Side-chain swaps in an antibody Fv modelled against arsenate reductase

The target was arsenate reductase from Alphaproteobacteria, possibly a single domain of it: MIFYGLKNCDACKLLLKSQPHFKLIDVSLTPVPDDILMEAIAKFGDTLVNKRSTTWRSLDSKTREKKPEDIIKLHPKVMKRPLIKLETGELTLGFQEKNK

The starting Fv, numbered sequentially along each chain, was: VH: EVQLQESGPSLVKPSQTLSLTCSVTGDSITGSSWSWIRKFPGNKLEYMGYIYFYGEAYYHPSLKSRISITRDTSKNQHYLQLSSVTTEDTATYYCANRYNAYWGEGTLVTVSA VL: DIVLTQSPATLSVTPGDSVSLSCRASQSVSKLLHWYQQKSHESPRLLIKYSSESASGIPSRFSGSGSGTDFTLSINSVETEDFGMYFCQQLGNNLRTFGGGTKLEIK

Here is the predicted structure of the unmutated complex.
């Protein structure tokens, strides 16, 4: 099983701690594949973009008006994380300690 | 333009391994899933499995003991191997990518003694 | 398993008619459903992705709707080149199951 996130993300660290066999794909180094990104947009909509992130707050208004997939391609750190692909193939978004 | 082409034998004997190649031109195989789908007589489609460029592969559970999907990025090719075939594996086999936005022409494989 | 049930199995129409094809999933697949057209001796052609998004180069007379378990493909003013098989496919899990298809034929 794999997930898309950042090495320093608190939720990503919690996921790795609770499920050490998961493989992290660091989105700052390796972009989310287009197919996975479009699937995530179709499932989660605008909630996929973290509008509370420092990266989002640094964007100009023209960039913020782009489609979510285009914003995430240009600025991967705005994507909410972890984006998790379960063994069933279902995508889920986020991770909390109580989900152990 | 992206083009996909299946190649391999059109006749395979029962108990043998079916081996097919999907050759991709016009795009790199990175960033997408690579699928194998088959169409049985009677217009039934079965999604066999897929592989991402990271080498992650997923298979239909009914095929998991017999199927392998692999790739060679230097040749821009994907491969299907299906072992221990029976006459019930007779079908037209397609490769596809990008959540099936691009399909090969398909190749009919008949399993017969 | 997620079962996709397409109805009707066959739809006989005259060119110019507007039609709707149904795909029902046995459990929710969100908007993760694609529609395909396949004519005789051709490969499947992606029409609608993710329930309602037109694929590249698809005529505007094709549209899709739905979420969860109930999905519809609509064809406004059927043209003679539209006759053939139509399949839905779910992408909510690794099975990526296809429906049984609807045959659209000339009346």
């Amino acid at each position: 099983m794999i997930f898309y996130g950042l090495k320093n993300c608190d939720a990503c660290k919690l996921l790795l701690k609770s499920q050490p066999h998961f493989k992290l794909i660091d989105v700052s180094l390796t972009p989310v594949p287009d197919d996975i990104l479009m699937e995530a947009i179709a499932k989660f909509g605008d909630t996929l973009v973290n509008k509370r992130s420092t990266t989002w707050r640094s964007l100009d208004s023209k960039t913020r008006e782009k489609k979510p997939e285009d914003i995430i391609k240009l600025h991967p750190k705005v994507m909410k994380r972890p984006l998790i692909k379960l063994e069933t193939g279902e995508l889920t978004l986020g991770f909390q300690e109580k989900n152990k | 333009e992206v083009q996909l082409q299946e190649s391999g034998p059109s006749l395979v004997k029962p108990s043998q391994t079916l081996s097919l190649t999907c050759s991709v031109t016009g795009d790199s195989i990175t960033g997408s899933s690579w699928s194998w789908i088959r169409k049985f007589p009677g217009n039934k489609l079965e999604y066999m499995g897929y592989i991402y460029f990271y080498g992650e592969a997923y298979y239909h559970p009914s095929l998991k003991s017999r199927i392998s999907i692999t790739r060679d990025t230097s040749k821009n090719q994907h491969y299907l191997q299906l072992s221990s075939v029976t006459t019930e594996d007779t079908a037209t086999y397609y490769c596809a990518n990008r959540y099936n936005a691009y399909w090969g022409e398909g190749t009919l494989v008949t399993v017969s003694a | 398993d997620i079962v996709l049930t397409q109805s009707p199995a066959t739809l006989s129409v005259t060119p110019g008619d507007s039609v709707s094809l149904s795909c029902r999933a046995s459990q929710s697949v969100s908007k993760l459903l694609h529609w395909y057209q396949q004519k005789s001796h051709e490969s499947p052609r992606l029409l609608i992705k993710y329930s309602s998004e037109s694929a590249s180069g698809i005529p505007s007379r094709f549209s899709g709707s739905g979420s969860g378990t109930d999905f519809t493909l609509s064809i406004n003013s059927v043209e003679t080149e539209d006759f053939g098989m139509y399949f839905c496919q779910q992408l909510g899990n690794n099975l990526r199951t296809f429906g049984g298809g609807t045959k659209l034929e000339i009346k």

All structures and binding changes were computed, not measured, and reflect a model's assessment of each variant's interface.

Variant 1. Heavy glycine 31 to arginine, heavy tyrosine 99 to isoleucine and light asparagine 94 to aspartate together gave a predicted gain over the starting design. In CDR-L3, Asp94 gave up a hydrogen bond to the backbone of target Glu87 but formed a salt bridge with target Lys85. It kept the backbone hydrogen bond to target Thr88 and the packing against Thr88 and Gly89. In CDR-H3, Ile99 still rested on target Asp35 but lacked the tyrosine's hydrogen bond to Glu39. Arg31 in CDR-H1, like the glycine, made no lasting contact. Elsewhere, heavy Arg98 paired with target Asp35, and light Arg96 no longer sat close to the like charge of target Lys85. Better charge matching was a plausible cause, although no single swap could be credited. All three were carried forward.

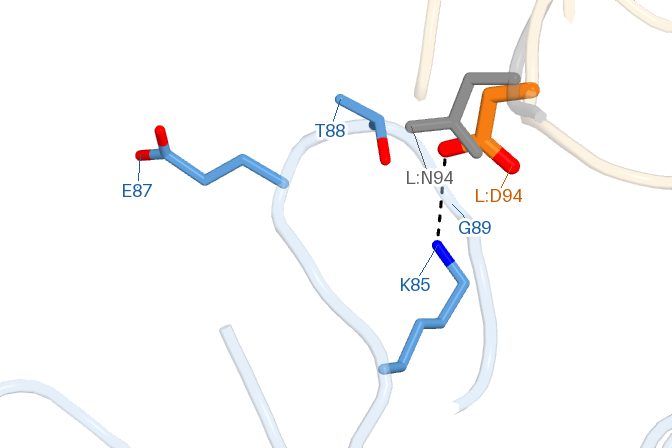
Light asparagine 94 to aspartate, with the old side chain in gray, the new one in orange and target Lys85, Glu87, Thr88 and Gly89 in blue. These views use one predicted model apiece and draw its polar contacts as dashes; the text follows the consensus of the predictions, so the two can differ.

Variant 2. Light asparagine 93 to lysine was computed to be strongly unfavorable against the best design so far. The CDR-L3 asparagine had only grazed target Thr88, Gly89 and Glu90. Lysine packed against Thr88 alone and formed no salt bridge with Glu90. A long, charged side chain may have fitted poorly here, but the contacts did not account for so large a loss. Asn93 was retained.

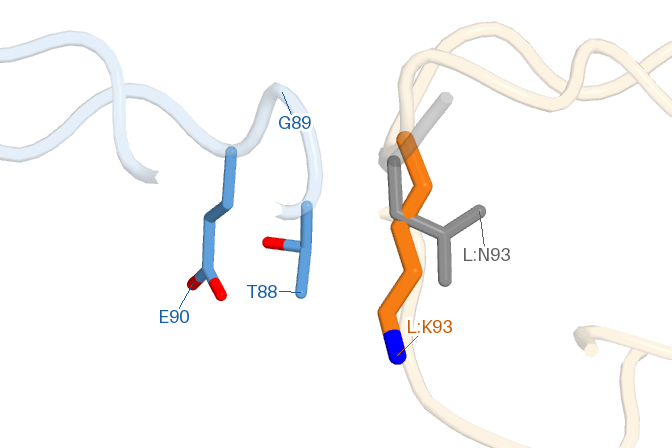
Light asparagine 93 to lysine, with target Thr88, Gly89 and Glu90.

Variant 3. Combining heavy phenylalanine 53 to tyrosine, heavy isoleucine 99 to asparagine and light leucine 32 to lysine produced a large predicted loss. Heavy Phe53 (CDR-H2) had packed against target Tyr4 and Pro33, heavy Ile99 against Asp35, and light Leu32 (CDR-L1) against Glu39, Ala42 and Lys43. The variant could not be placed reliably on the target, so its contacts were unknown. Each swap made a nonpolar side chain more polar, and the lysine may also have been repelled by target Lys43. Their effects could not be separated, and none was kept.

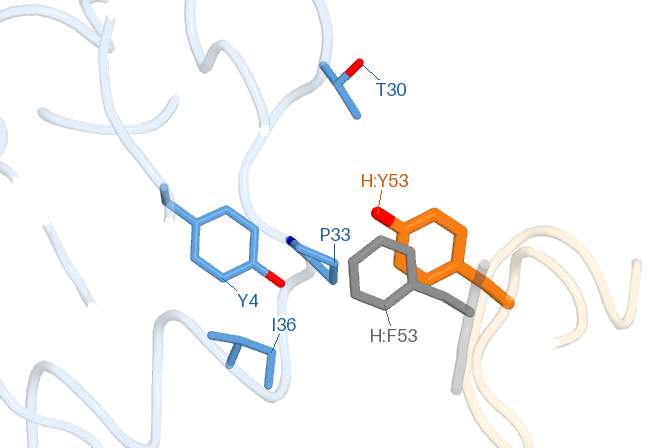
Heavy phenylalanine 53 to tyrosine, overlaid on the earlier design's pose, with target Tyr4, Thr30, Pro33 and Ile36.

Variant 4. Light serine 51 to alanine left predicted binding about the same. Neither residue at this CDR-L2 position made a persistent contact with the target, so removing the hydroxyl presumably cost the interface nothing and added nothing. The best design so far kept its serine.

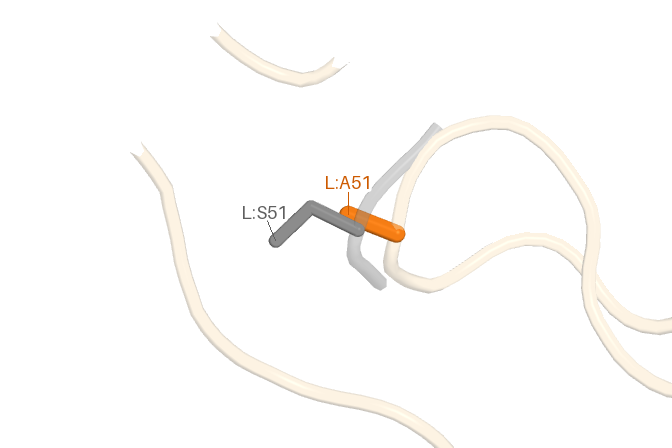
Light serine 51 to alanine, with no target residue near enough to be drawn.

Variant 5. For heavy arginine 98 to leucine, the predicted effect was strongly negative. The CDR-H3 arginine had formed salt bridges with target Asp35 and Glu39, which lie one turn apart on a helix. With leucine, the binding arrangement became uncertain. A shorter, uncharged side chain cannot pair with these carboxylates, which suggested that the arginine anchored the Fv to this acidic patch. The swap was discarded.

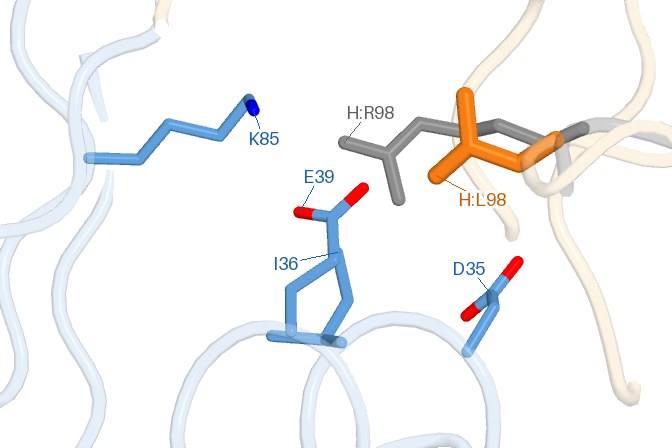
Heavy arginine 98 to leucine, with target Asp35, Ile36, Glu39 and Lys85.

Variant 6. Heavy tyrosine 52 to valine, heavy arginine 98 to histidine and light serine 30 to leucine were jointly expected to hurt binding severely. Heavy Tyr52 in CDR-H2 had packed against target Ile2, Ile36 and Lys85 and hydrogen-bonded to Tyr4. Heavy Arg98 had bridged the acidic pair, and light Ser30 in CDR-L1 had lain against target Lys43. No dependable model of the complex emerged. Valine lacks the tyrosine's reach and hydroxyl, while histidine is shorter than arginine and mostly neutral. Losing Arg98 might have been enough, as in variant 5, so little could be inferred about the other swaps. All were dropped.

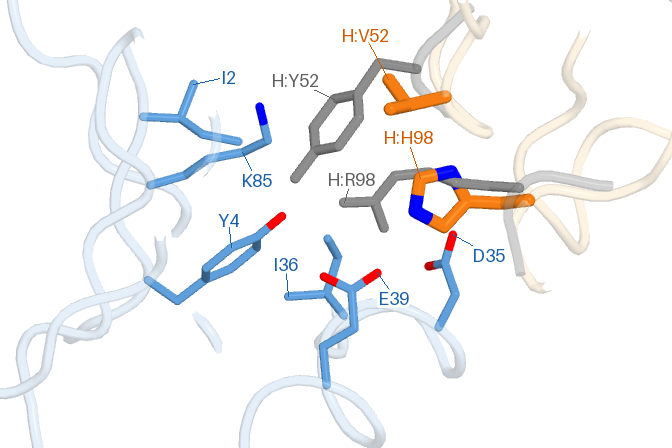
Heavy arginine 98 to histidine and tyrosine 52 to valine, overlaid on the earlier design's pose, with target Ile2, Tyr4, Asp35, Ile36, Glu39 and Lys85.

Variant 7. With heavy tyrosine 54 to serine, heavy tyrosine 58 to glutamate and light arginine 96 to tyrosine, the predicted loss was large. In CDR-H2, Tyr54 had packed against target Ile25, and Tyr58 had only brushed Lys85. Light Arg96 in CDR-L3 had formed a salt bridge with target Glu39. The variant's position on the target was unresolved. Removal of an aromatic ring from Ile25 or of a positive charge from Glu39 could each have contributed. The best design so far was unchanged.

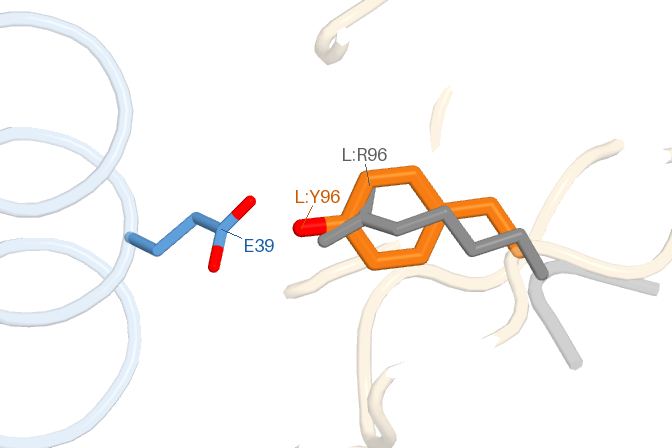
Light arginine 96 to tyrosine, overlaid on the earlier design's pose, with target Glu39.

Variant 8. Light lysine 31 to glycine was computed to be unfavorable. The CDR-L1 lysine had made marginal contact with target Ala42, and glycine made no stable contact. So faint an interaction hardly explained the result, though glycine may also have loosened the loop carrying light Ser30 and Leu32. Lys31 stayed.

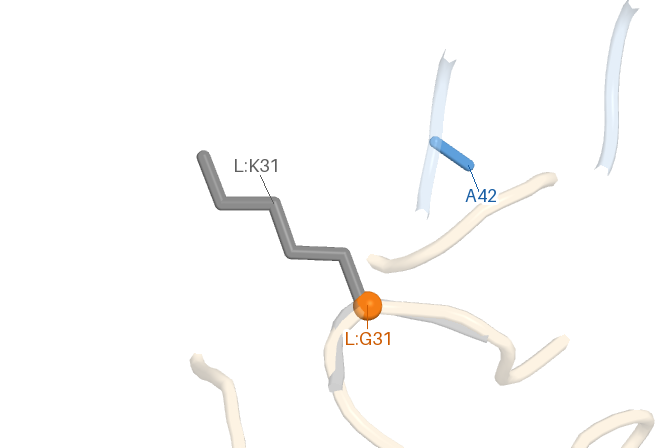
Light lysine 31 to glycine, with target Ala42.

Variant 9. Light glycine 92 to asparagine was expected to help. The CDR-L3 glycine had skimmed target Gly89 and Glu90, and asparagine extended this light contact to Lys43. Heavy Phe53 also gained packing against target Thr30. A neutral amide could suit a spot between a lysine and a glutamate, and replacing glycine may have steadied the loop, but the faint contacts left the cause uncertain. Asn92 joined the best design so far.

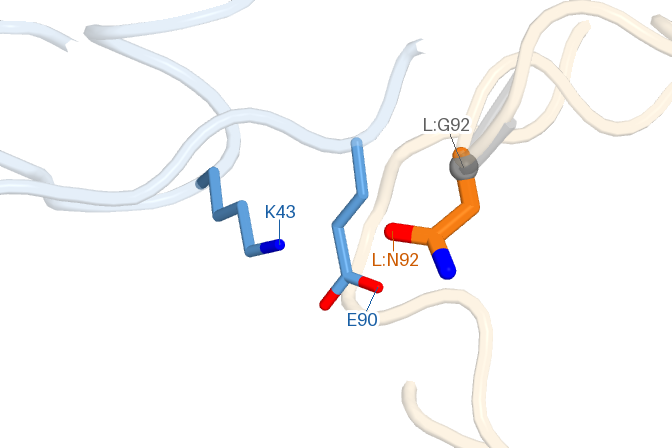
Light glycine 92 to asparagine, with target Lys43 and Glu90.

Variant 10. The predicted effect of heavy tyrosine 52 to arginine was sharply negative. The ring had been packed against target Ile2, Ile36 and Lys85, whereas the arginine variant had no well-defined bound position. A positive charge was probably ill suited to two isoleucines and a lysine. Together with the valine in variant 6, this was consistent with a need for a large, uncharged side chain. Tyr52 was retained.

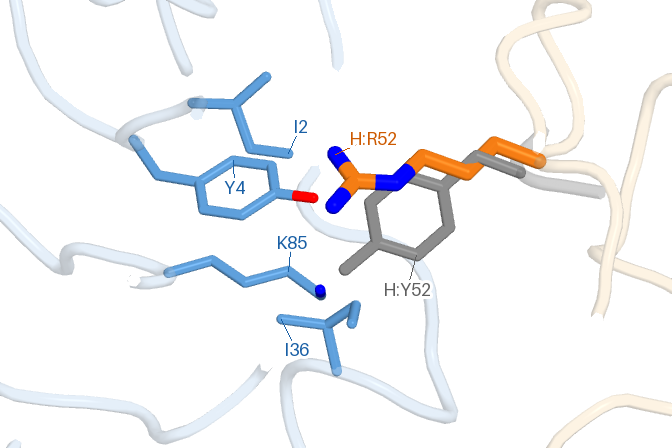
Heavy tyrosine 52 to arginine, overlaid on the earlier design's pose, with target Ile2, Tyr4, Ile36 and Lys85.

Variant 11. Light aspartate 94 to glycine brought a predicted loss. The backbone hydrogen bond to target Thr88, which needs no side chain, survived. The salt bridge with target Lys85 and the packing against Thr88 and Gly89 did not. Light Arg96 again lay near the like charge of Lys85, heavy Tyr50 lost its hydrogen bond to that lysine, and heavy Phe53 lost contact with target Thr30. The aspartate therefore appeared to organize the polar contacts around Lys85, and it was kept.

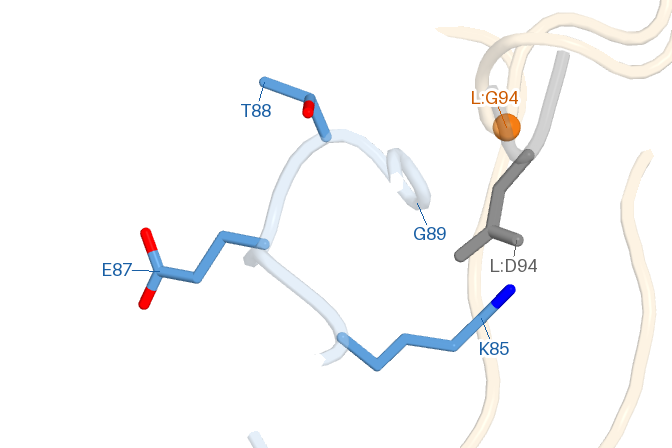
Light aspartate 94 to glycine, with target Lys85, Glu87, Thr88 and Gly89.

Variant 12. Heavy tyrosine 58 to isoleucine, light leucine 32 to glutamine and light aspartate 94 to glutamate were computed to be highly unfavorable in combination. Heavy Tyr58 had been in slight contact with target Lys85, light Leu32 had packed against Glu39 and Lys43, and light Asp94 had engaged Lys85, Thr88 and Gly89. The new complex was too uncertain for contacts to be assigned. Glutamate preserved the charge but may have been too long, and glutamine, like the lysine in variant 3, replaced nonpolar packing with a polar group. No swap could be singled out, and none was adopted.

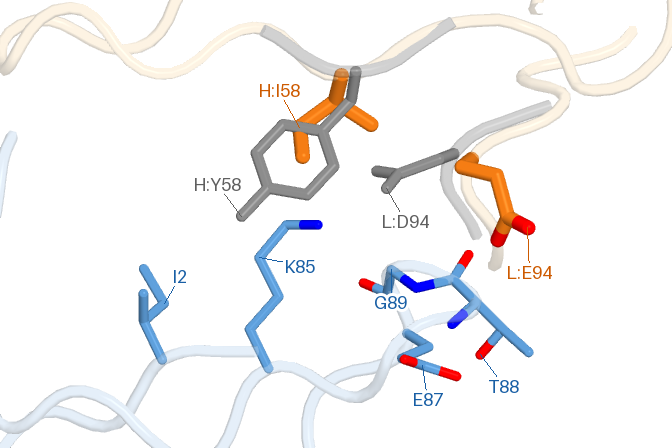
Light aspartate 94 to glutamate and heavy tyrosine 58 to isoleucine, overlaid on the earlier design's pose, with target Ile2, Lys85, Glu87, Thr88 and Gly89.

Variant 13. Heavy phenylalanine 53 to valine yielded a predicted gain. Phenylalanine had packed against target Thr30 and Pro33, and valine kept only Pro33. The reduced contact did not itself explain the improvement, but a compact nonpolar side chain may have fitted more easily against this target loop. Val53 was carried forward.

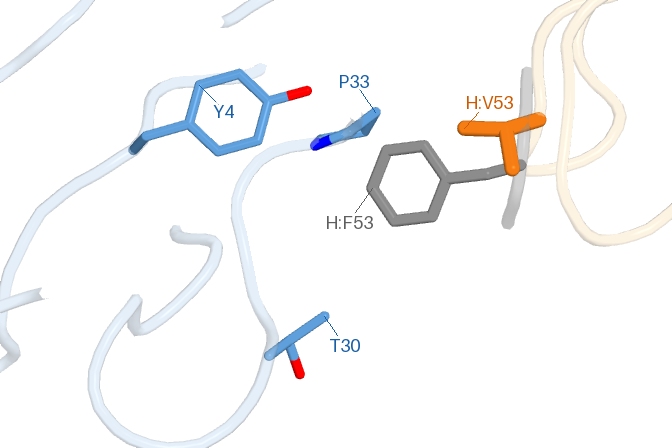
Heavy phenylalanine 53 to valine, with target Tyr4, Thr30 and Pro33.

Variant 14. Light serine 51 to alanine, now in a background containing light Asn92 and heavy Val53, had an essentially neutral predicted effect. As before, neither side chain engaged the target consistently. Ser51 remained.

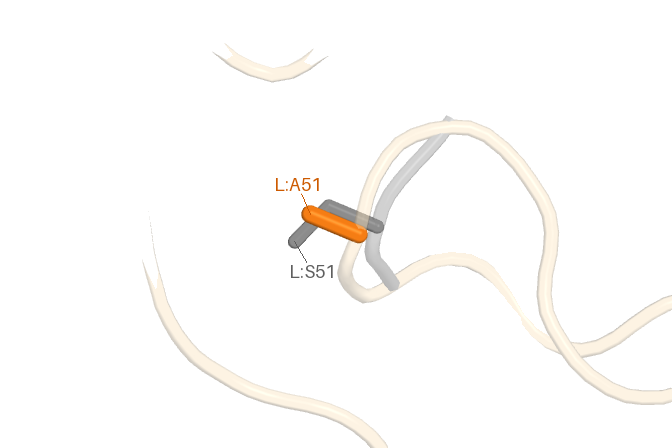
Light serine 51 to alanine, with no target residue within drawing range.

Variant 15. Heavy asparagine 100 to serine was computed to be favorable. Neither residue at this CDR-H3 position held a contact with the target, but light Asn92 gained a hydrogen bond to target Lys43. The benefit was thus probably indirect, perhaps a small adjustment of CDR-H3 or of the packing between the chains. Ser100 was kept.

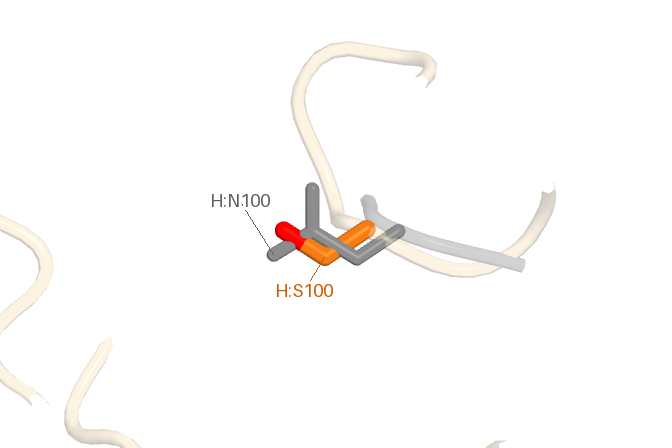
Heavy asparagine 100 to serine, with no target residue close enough to appear.

Variant 15 was the best design overall, with a confidently modelled interface and a large predicted gain over the start. It carried heavy Arg31, Val53, Ile99 and Ser100, and light Asn92 and Asp94: VH: EVQLQESGPSLVKPSQTLSLTCSVTGDSITRSSWSWIRKFPGNKLEYMGYIYVYGEAYYHPSLKSRISITRDTSKNQHYLQLSSVTTEDTATYYCANRISAYWGEGTLVTVSA VL: DIVLTQSPATLSVTPGDSVSLSCRASQSVSKLLHWYQQKSHESPRLLIKYSSESASGIPSRFSGSGSGTDFTLSINSVETEDFGMYFCQQLNNDLRTFGGGTKLEIK

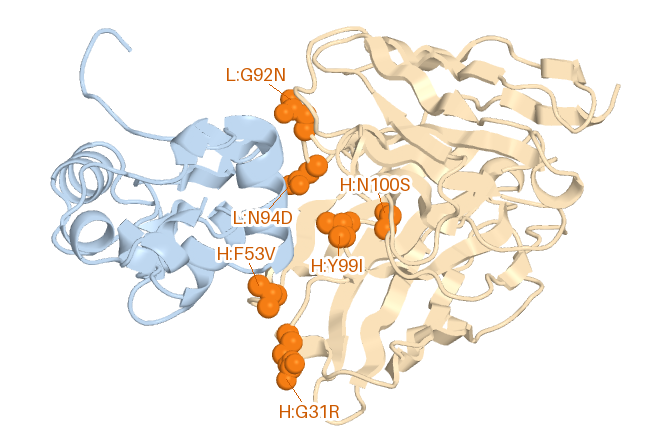
The final complex, with the target in pale blue, the Fv in pale orange and side chains that differ from the start as orange spheres.

Against this target, the predictions favored matched charges flanked by nonpolar packing. The target's acidic helix was best met by arginines, with heavy Arg98 pairing with Asp35 and Glu39 and light Arg96 with Glu39. Target Lys85 was suited by a short acidic side chain at light 94, supported by a hydrogen bond from heavy Tyr50. Target Ile2, Tyr4 and Ile36 were served by the ring and hydroxyl of heavy Tyr52, while Pro33 favored a small nonpolar residue at heavy 53. The neutral amide of light Asn92 hydrogen-bonded to target Lys43. Further packing came from heavy Tyr54 on target Ile25 and Thr30, heavy Ile99 on Asp35, and light Ser30, Leu32 and Tyr50 along the helix from Met38 to Lys43, although none of these was tested alone.

The predictions disfavored removing the charge at heavy 98, placing arginine at heavy 52 or lysine at light 93, and reducing light 31 or 94 to glycine. Polar replacements at light 32 and loss of light Arg96 also warranted caution, but occurred only in combined swaps. Away from the target, serine and alanine served equally at light 51, whereas serine was favored over asparagine at heavy 100.